Substitutions in a minibinder against a DUF1684 domain-containing protein

The target is a DUF1684 domain-containing protein from the Patescibacteria group.

Target sequence: MNELEQFRQEKDALFGKETESPLTPTQKKNFAGLNYFAPNPSLIFRDLQLEQIPGEQSVQIKTSAGDTQPFKIKGKIHFEIGGSPCELTVYDSTDGAGLFLPFRENTNGAETYHDGRYVEIEEESGKIAELDFNYAYNPYCAYNDNFRCPITPESNTLPVAITAGEKRFHESSG

Starting binder sequence: QKIPQSEGTLTIRIRRIFVRMRQQGKTLDEIRSYLTKLIDEFEASGLSPDRAIAGLRRLLSKLIKKAEAQ

Structure prediction before any mutation:
């Protein structure tokens, strides 16, 4: 079992069985697995330069609870998909959770959650070693109303479809 | 009060980092030390409830125990 398959299998076990699950008791009872795009190796990017942004350091990002949450701007990353230039701002959370990379793209509201998704990255010496959209995941707010989630800023919108990672959550009947 | 998204983010990050460090050949002691530091930083923010911090520490302990049994 490869790393992505193992991660997805363990995440399903977390969601369906563990106390730490973000699902409600009713959702857990009916849970039959999360939905994913097939693995897409063309949506893995390596050794991205983290471009520093002079001047502006802090922003307030709107949340699903109707308030705002402070973030620092860490920098920007640049990559290309099918000849289309892509850019995302990387944030640093002020609550100790580290880097934050929310994104919107052309599948949101159809195959994927309407407010965009998140993807984990690590910074090392001014670079992002890997950005792998196959690990893109829904904000917990996609599952129920118990969570307070940063809403992806419109400025972090990619001009293409990102057909990788977690798809829209459905309250399952099977 | 609604639960901050960052609690879920750290759960996912800890699981992914654990697998990656194992594949890099890091020892379980190195992994425990690194991930404990991440959890300590989150706790130090003061913005998460004690139960969330305890949950993250329990997750790490489960991951270590599972790996030791292999």
């Amino acid at each position: 079992m490869n790393e992505l398959e193992q991660f997805r299998q363990e995440k399903d076990a977390l969601f369906g069985k563990e106390t730490e699950s973000p699902l409600t008791p009713t959702q857990k009872k009916n849970f039959a697995g999360l939905n994913y795009f097939a693995p897409n190796p063309s949506l893995i990017f390596r050794d991205l330069q983290l471009e520093q942004i002079p001047g502006e350091q802090s922003v307030q990002i709107k949340t699903s609870a109707g308030d705002t949450q402070p973030f620092k701007i860490k920098g920007k990353i640049h990559f290309e998909i099918g000849g289309s230039p892509c850019e995302l701002t990387v944030y640093d959370s002020t609550d100790g959770a580290g880097l934050f990379l929310p994104f919107r793209e052309n599948t949101n509201g159809a195959e994927t959650y309407h407010d965009g998704r998140y993807v984990e990255i690590e910074e090392e010496s001014g670079k992002i070693a890997e950005l792998d959209f196959n690990y893109a995941y829904n904000p917990y707010c996609a599952y129920n109303d118990n969570f307070r989630c940063p809403i992806t800023p419109e400025s972090n919108t990619l001009p293409v479809a990102i057909t990788a990672g977690e798809k829209r959550f459905h309250e399952s009947s099977g | 009060q609604k639960i901050p998204q960052s609690e879920g983010t750290l759960t996912i990050r800890i699981r992914r980092i654990f697998v990656r460090m194992r594949q890099q050949g890091k020892t379980l002691d190195e992994i425990r030390s690194y991930l404990t530091k991440l959890i300590d930083e989150f706790e130090a923010s003061g913005l998460s409830p004690d139960r969330a911090i305890a949950g993250l520490r329990r997750l790490l302990s489960k991951l270590i125990k599972k790996a030791e049994a292999q």

All structures and effects on binding described here are computed predictions rather than measurements.

Versus the starting design, which is the first lead, the G8L variant is predicted to bind worse. Binder Gly8, in helix 1, only grazes target Tyr140, whereas leucine lies against target Tyr140 and Phe147. Binder Gln5, however, loses contact with target Pro139, suggesting that the added bulk disturbs the fit nearby.

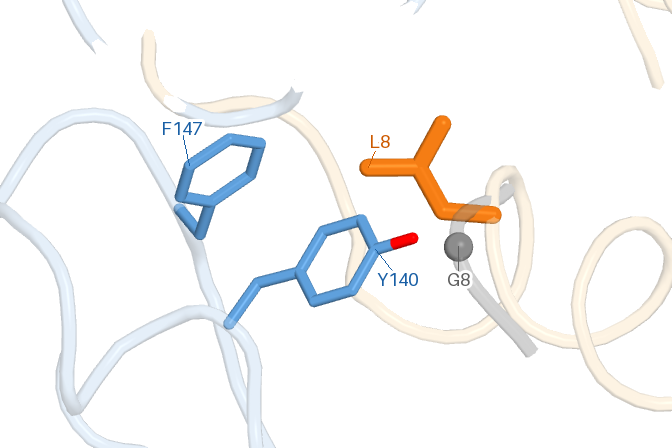
G8L beside target Tyr140 and Phe147, with the old residue in gray, the new side chain in orange and target residues in blue. The close-ups each come from a single predicted structure, whose polar contacts are dashed; the text follows the consensus of the predictions, so the two can differ.

The E41R variant's predicted affinity is about the same as that of the current lead. Neither glutamate nor arginine at this helix 2 position makes lasting contact with the target, which probably explains why the charge reversal matters little. The substitution is not retained.

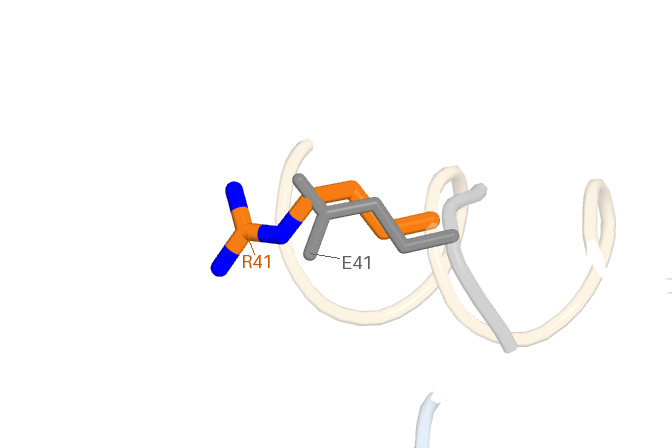
E41R, with no target residue near enough to be drawn.

Modelled binding deteriorates after Q5V, L47F and K66E together. Binder Gln5, in helix 1, sits among target Tyr118, Pro139, Tyr140, Cys149 and Pro150 and hydrogen-bonds to the Tyr140 backbone. The shorter, nonpolar valine keeps only the contacts with target Cys149 and Pro150 and a main-chain hydrogen bond to target Arg148. In helix 3, K66E replaces a salt bridge to target Glu10 with a close pair of negative charges, while binder loop residue 47 still touches target Asp95. Both Q5V and K66E are plausible causes, but their effects are not separated.

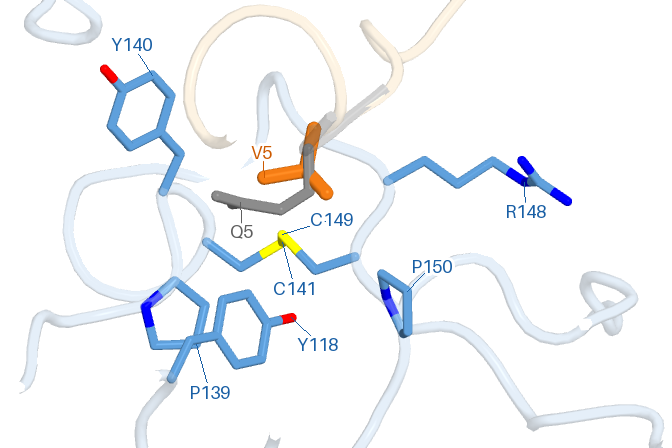
Q5V among target Tyr118, Pro139, Tyr140, Arg148, Cys149 and Pro150.

Versus the current lead, the variant combining I3L, I12K and R15K is predicted to bind far worse. Its placement on the target is too uncertain for the new contacts to be described. In the lead, binder loop residue Ile3 touches target Phe147, while Ile12 and Arg15 of helix 1 rest against target Phe7, with Ile12 also reaching target Tyr137. A charged lysine at position 12 may suit this aromatic surface poorly, although that substitution is not tested alone.

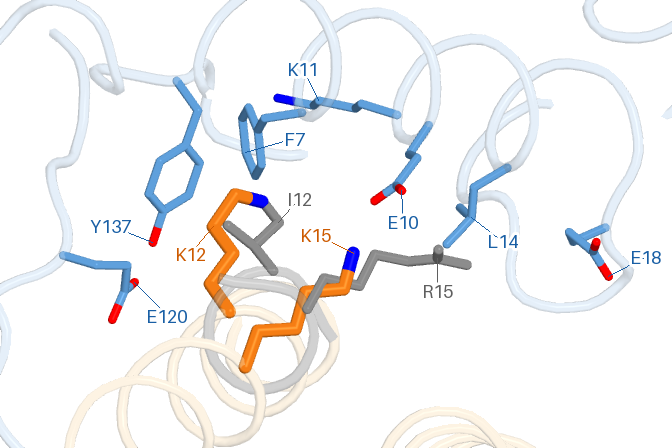
I12K and R15K, shown with target Phe7, Glu10, Lys11, Leu14 and Tyr137.

With R13K, R16A and R58M, the computed affinity is similar to that of the current lead, which stays in place. In helix 1, binder Lys13 preserves the salt bridge to target Glu120 and the hydrogen bond to the target backbone at Ala97, though not at Leu99. Binder Ala16 trades target Glu130 and Tyr135 for Phe7, and Met58 in helix 3 gives up a salt bridge to target Glu20. Contacts gained elsewhere, including a salt bridge between binder Arg15 and target Glu10, may offset the losses.

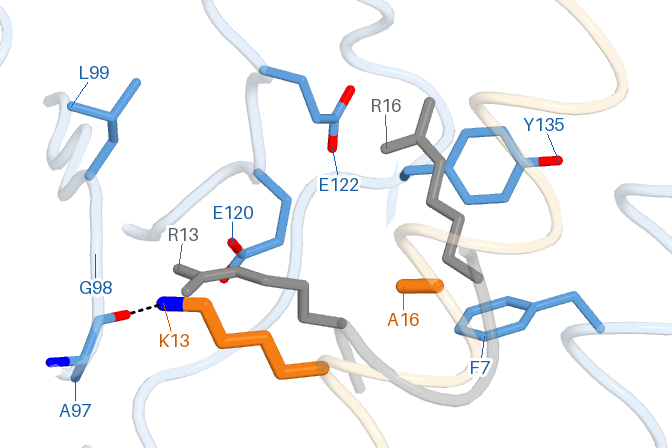
R13K and R16A near target Phe7, Ala97, Leu99, Glu120 and Tyr135.

Predicted binding deteriorates sharply after Q5K. Lysine keeps the main-chain bond to target Arg148 and lies against target Phe100 and Pro150, but abandons target Tyr118, Pro139, Tyr140 and Cys149, including the hydrogen bond to the Tyr140 backbone. New polar contacts farther along helix 1 do not compensate. Together with the Q5V-containing variant, this suggests that the pocket favors a neutral amide with the reach of glutamine.

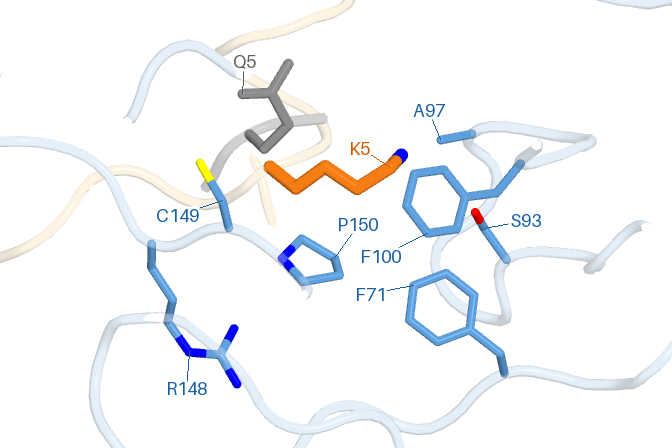
Q5K with target Phe71, Phe100, Arg148, Cys149 and Pro150.

Relative to the current lead, G8I is expected to bind worse. Like leucine, isoleucine gains contact with target Tyr140 and Phe147 while binder Gln5 parts from target Pro139. The shared pattern points to side-chain size, more than branching, as the likely problem.

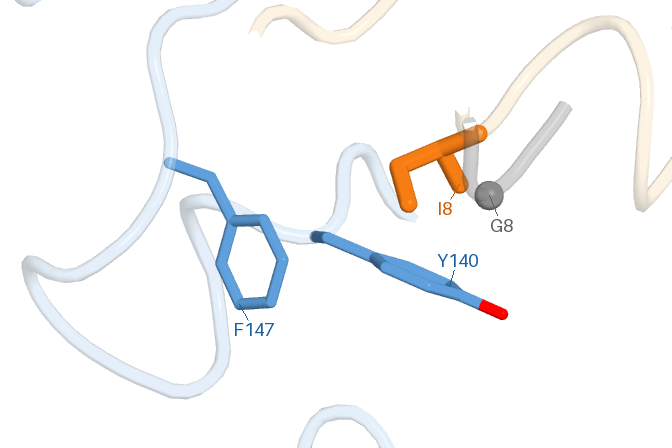
G8I next to target Tyr140 and Phe147.

The modelled affinity of the R58K variant roughly matches that of the current lead, and the substitution is not kept. Binder Arg58, in helix 3, forms a salt bridge with target Glu20, whereas lysine finds no stable partner despite its positive charge. This ion pair seems to contribute little, as is common for those exposed to water.

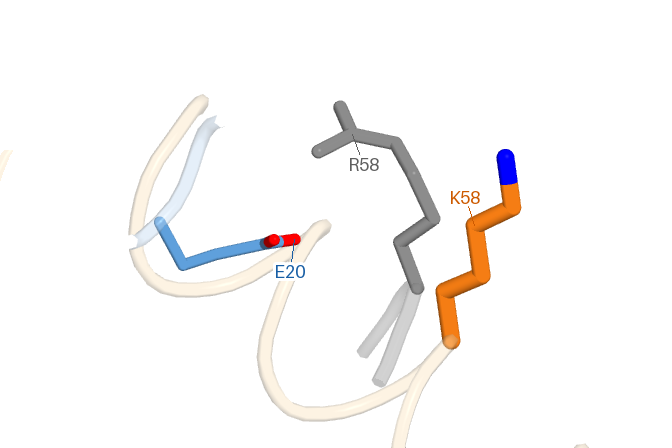
R58K with target Glu20.

Computed binding improves greatly after S48V, and this variant becomes the current lead. Binder Ser48, in the loop between helices 2 and 3, has no persistent target contact, but valine settles against target Gly96. Glycine leaves its backbone accessible, and a compact nonpolar side chain may cover that surface well. Helix 1 also gains contacts, with binder Val19 reaching target Gln6 and binder Arg20 touching target Glu3 and pairing with target Glu122. Part of the benefit may therefore come from better seating of the whole binder.

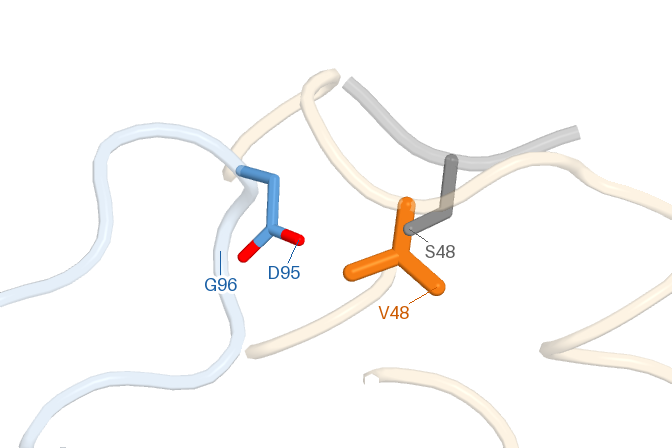
S48V near target Asp95 and Gly96, with the old binder superimposed on the new pose.

Versus this new lead, K62V is predicted to bind worse. Binder Lys62, in helix 3, hydrogen-bonds to target Thr19 and forms a salt bridge with target Glu20, and valine can do neither. The hydrogen bond from binder Thr9 to target Tyr137 and the contact of binder Arg15 with target Leu14 also disappear, so the cost may partly reflect changes along helix 1.

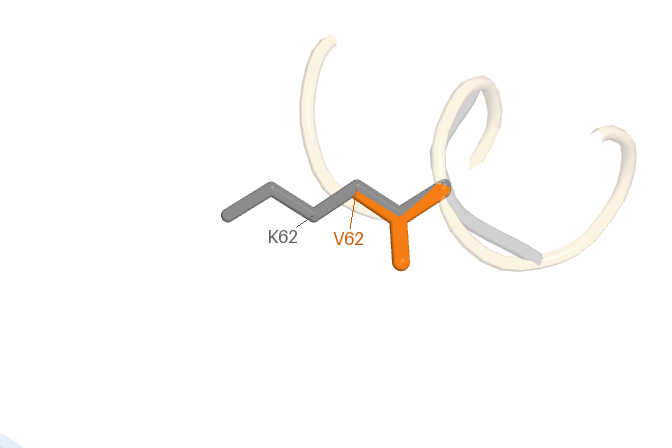
K62V, with the old binder superimposed on the new pose and no target residue near enough to be drawn.

The F42Y variant's expected affinity is about equal to that of the current lead, which is unchanged. Either ring at this helix 2 position only brushes target Gly96, so the added hydroxyl apparently has little to engage. Binder Arg20 loses its salt bridge to target Glu122 without evident cost.

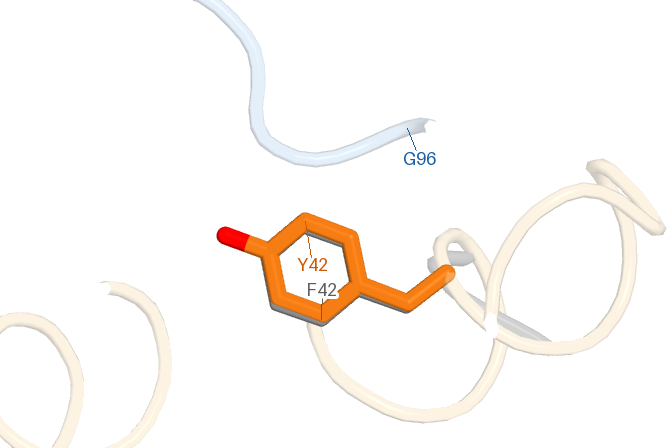
F42Y beside target Gly96.

Modelled binding deteriorates markedly when G8L is made in the S48V background. Leucine again meets target Tyr140 and Phe147. Binder Ile12 gains target Tyr140 but leaves target Phe7, and the hydrogen bonds from binder Thr9 to target Tyr137 and from binder Lys62 to target Thr19 break. All the substitutions at position 8 suggest that glycine allows a close approach of helix 1 that is worth more than extra local contact.

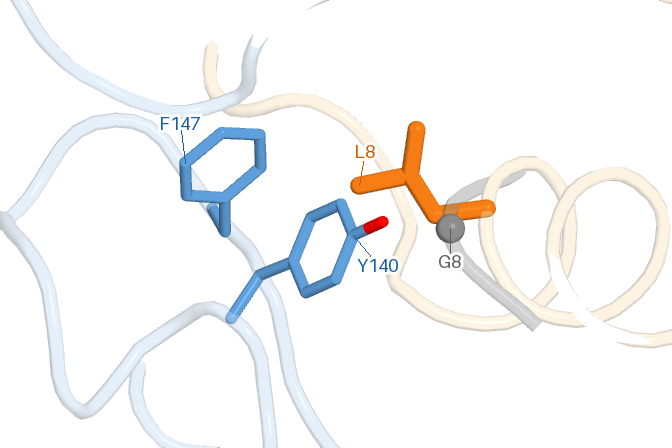
G8L in the S48V background, with target Tyr140 and Phe147.

Against the current lead, the variant carrying I12M, V19S and R20H, all in helix 1, is predicted to bind far worse. Binder Met12 keeps target Phe7 but exchanges target Tyr137 for Lys11 and Leu14. Binder Val19 covers target Glu3, Gln6 and Phe7, whereas the small, polar serine scarcely reaches Glu3. Binder His20 lacks arginine's salt bridge to target Glu122 and only skims target Glu3 and Glu130. The helix probably fits less snugly overall, but no single substitution can be blamed.

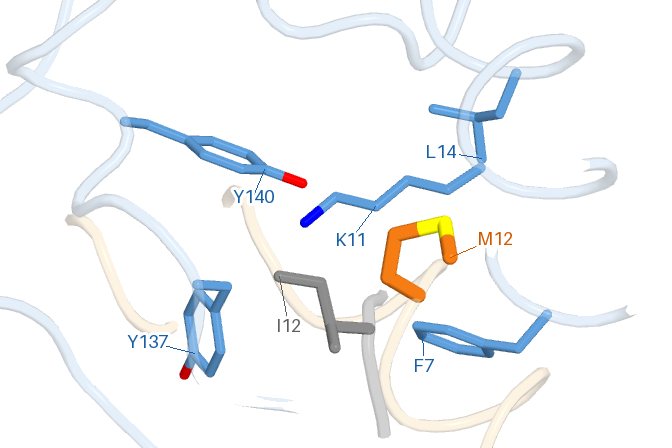
I12M among target Phe7, Lys11, Leu14, Tyr137 and Tyr140.

The computed affinity of the I3L variant is essentially that of the current lead, and isoleucine stays. Both residues at this loop position touch target Phe147 and form main-chain hydrogen bonds with target Asn146 and Arg148, bonds that need no particular side chain. This tolerance suggests that the earlier loss with I3L, I12K and R15K arises from one or both lysines.

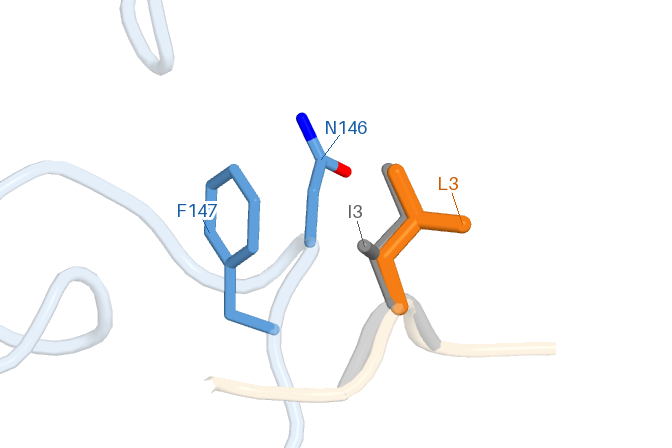
I3L alongside target Asn146 and Phe147.

Predicted binding remains comparable after K2Y, which is not carried forward. Binder Lys2, in the N-terminal loop, hydrogen-bonds to the backbone of target Asp145 and lies along target Asn146, Phe147 and Arg148. Tyrosine loses the Asp145 and Asn146 contacts but adds target Ala65, apparently an even exchange.

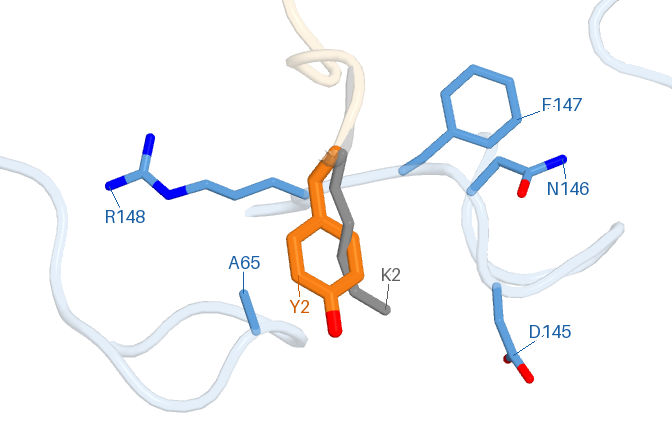
K2Y with target Ala65, Asp145, Asn146, Phe147 and Arg148.

Versus the current lead, the combination of T9N, F42Y and K62V is predicted to bind better, and all three substitutions are carried forward. In helix 1, binder Asn9 hydrogen-bonds to target Tyr137, as threonine does. Binder Tyr42 remains at the fringe of target Gly96, and binder Val62 trades the bonds to target Thr19 and Glu20 for a glancing contact with target Glu18. Elsewhere, binder Gln5 gains contact with target Tyr140, binder Arg20 switches from target Glu122 to Glu130, and binder Lys66 pairs with target Glu18. Because F42Y alone is neutral and K62V alone is unfavorable, the gain could reflect T9N or an interplay among the substitutions; no variant distinguishes these possibilities.

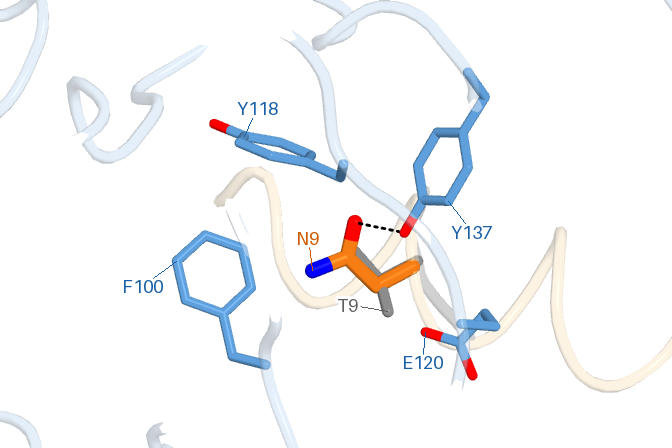
T9N near target Phe100, Tyr118, Glu120 and Tyr137.

With Q23Y, R58M and V62I, the modelled affinity is about the same as that of the current lead, so none is adopted. In helix 1, binder Tyr23 replaces glutamine's hydrogen bonds to target Met1 and Gln6 with a contact to target Asn2, while still touching target Glu3. In helix 3, binder Met58 loses the salt bridge to target Glu20, and binder Ile62 rests against target Glu18, which no longer pairs with binder Lys66. Added packing may balance the lost polar contacts, or those contacts may simply matter little.

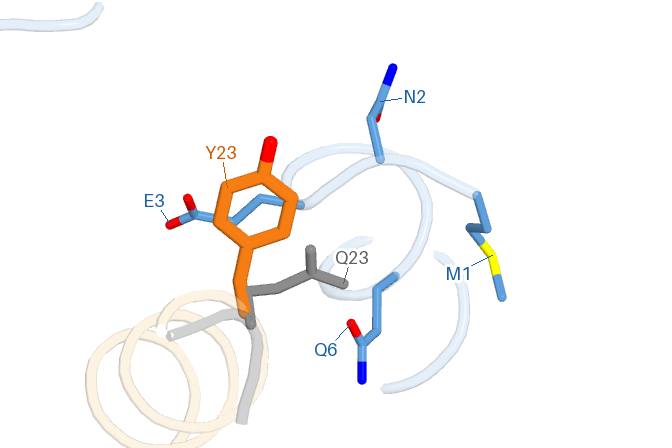
Q23Y beside target Met1, Asn2, Glu3 and Gln6.

The best design overall carries T9N, F42Y, S48V and K62V. It is predicted to bind far better than the starting design, and its interface is modelled with confidence.

Final binder sequence: QKIPQSEGNLTIRIRRIFVRMRQQGKTLDEIRSYLTKLIDEYEASGLVPDRAIAGLRRLLSVLIKKAEAQ

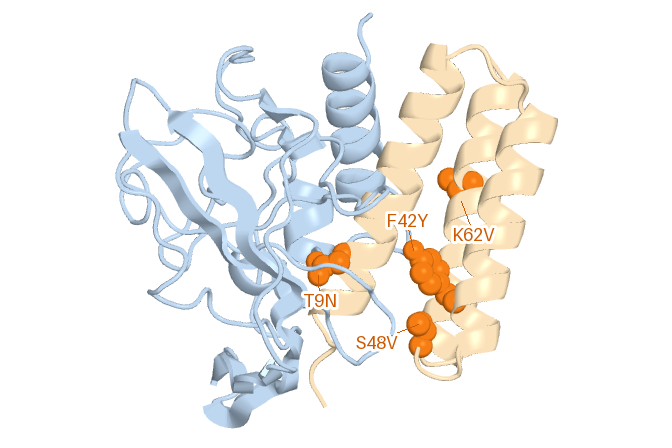
The final complex, with the target in pale blue, the binder in pale orange and side chains that differ from the start as orange spheres.

The predictions favor a binder whose helix 1 lies close against the target. This means glutamine at position 5 for the pocket around target Tyr140, glycine at position 8, and a hydrogen-bonding residue such as asparagine at position 9 for target Tyr137. Branched nonpolar residues at positions 12 and 19 appear to suit the surface around target Phe7, and positive residues at 13 and 20 complement nearby target glutamates, although positions 9, 12, 13, 19 and 20 are varied only in combinations. Outside the helix, the binder's main chain at position 3 pairs with target Asn146 and Arg148, and valine at position 48, against target Gly96, gives the clearest predicted gain.

Binder positions 2, 3, 41, 42 and 58 tolerate the side chains tried, while the effect of removing binder Lys62 may depend on accompanying changes. The predictions disfavor bulk at position 8 and lysine at position 5. Less certainly, they also disfavor a short nonpolar residue at position 5, charge at position 12, a small polar residue at position 19, and an acidic residue at position 66 facing target Glu10.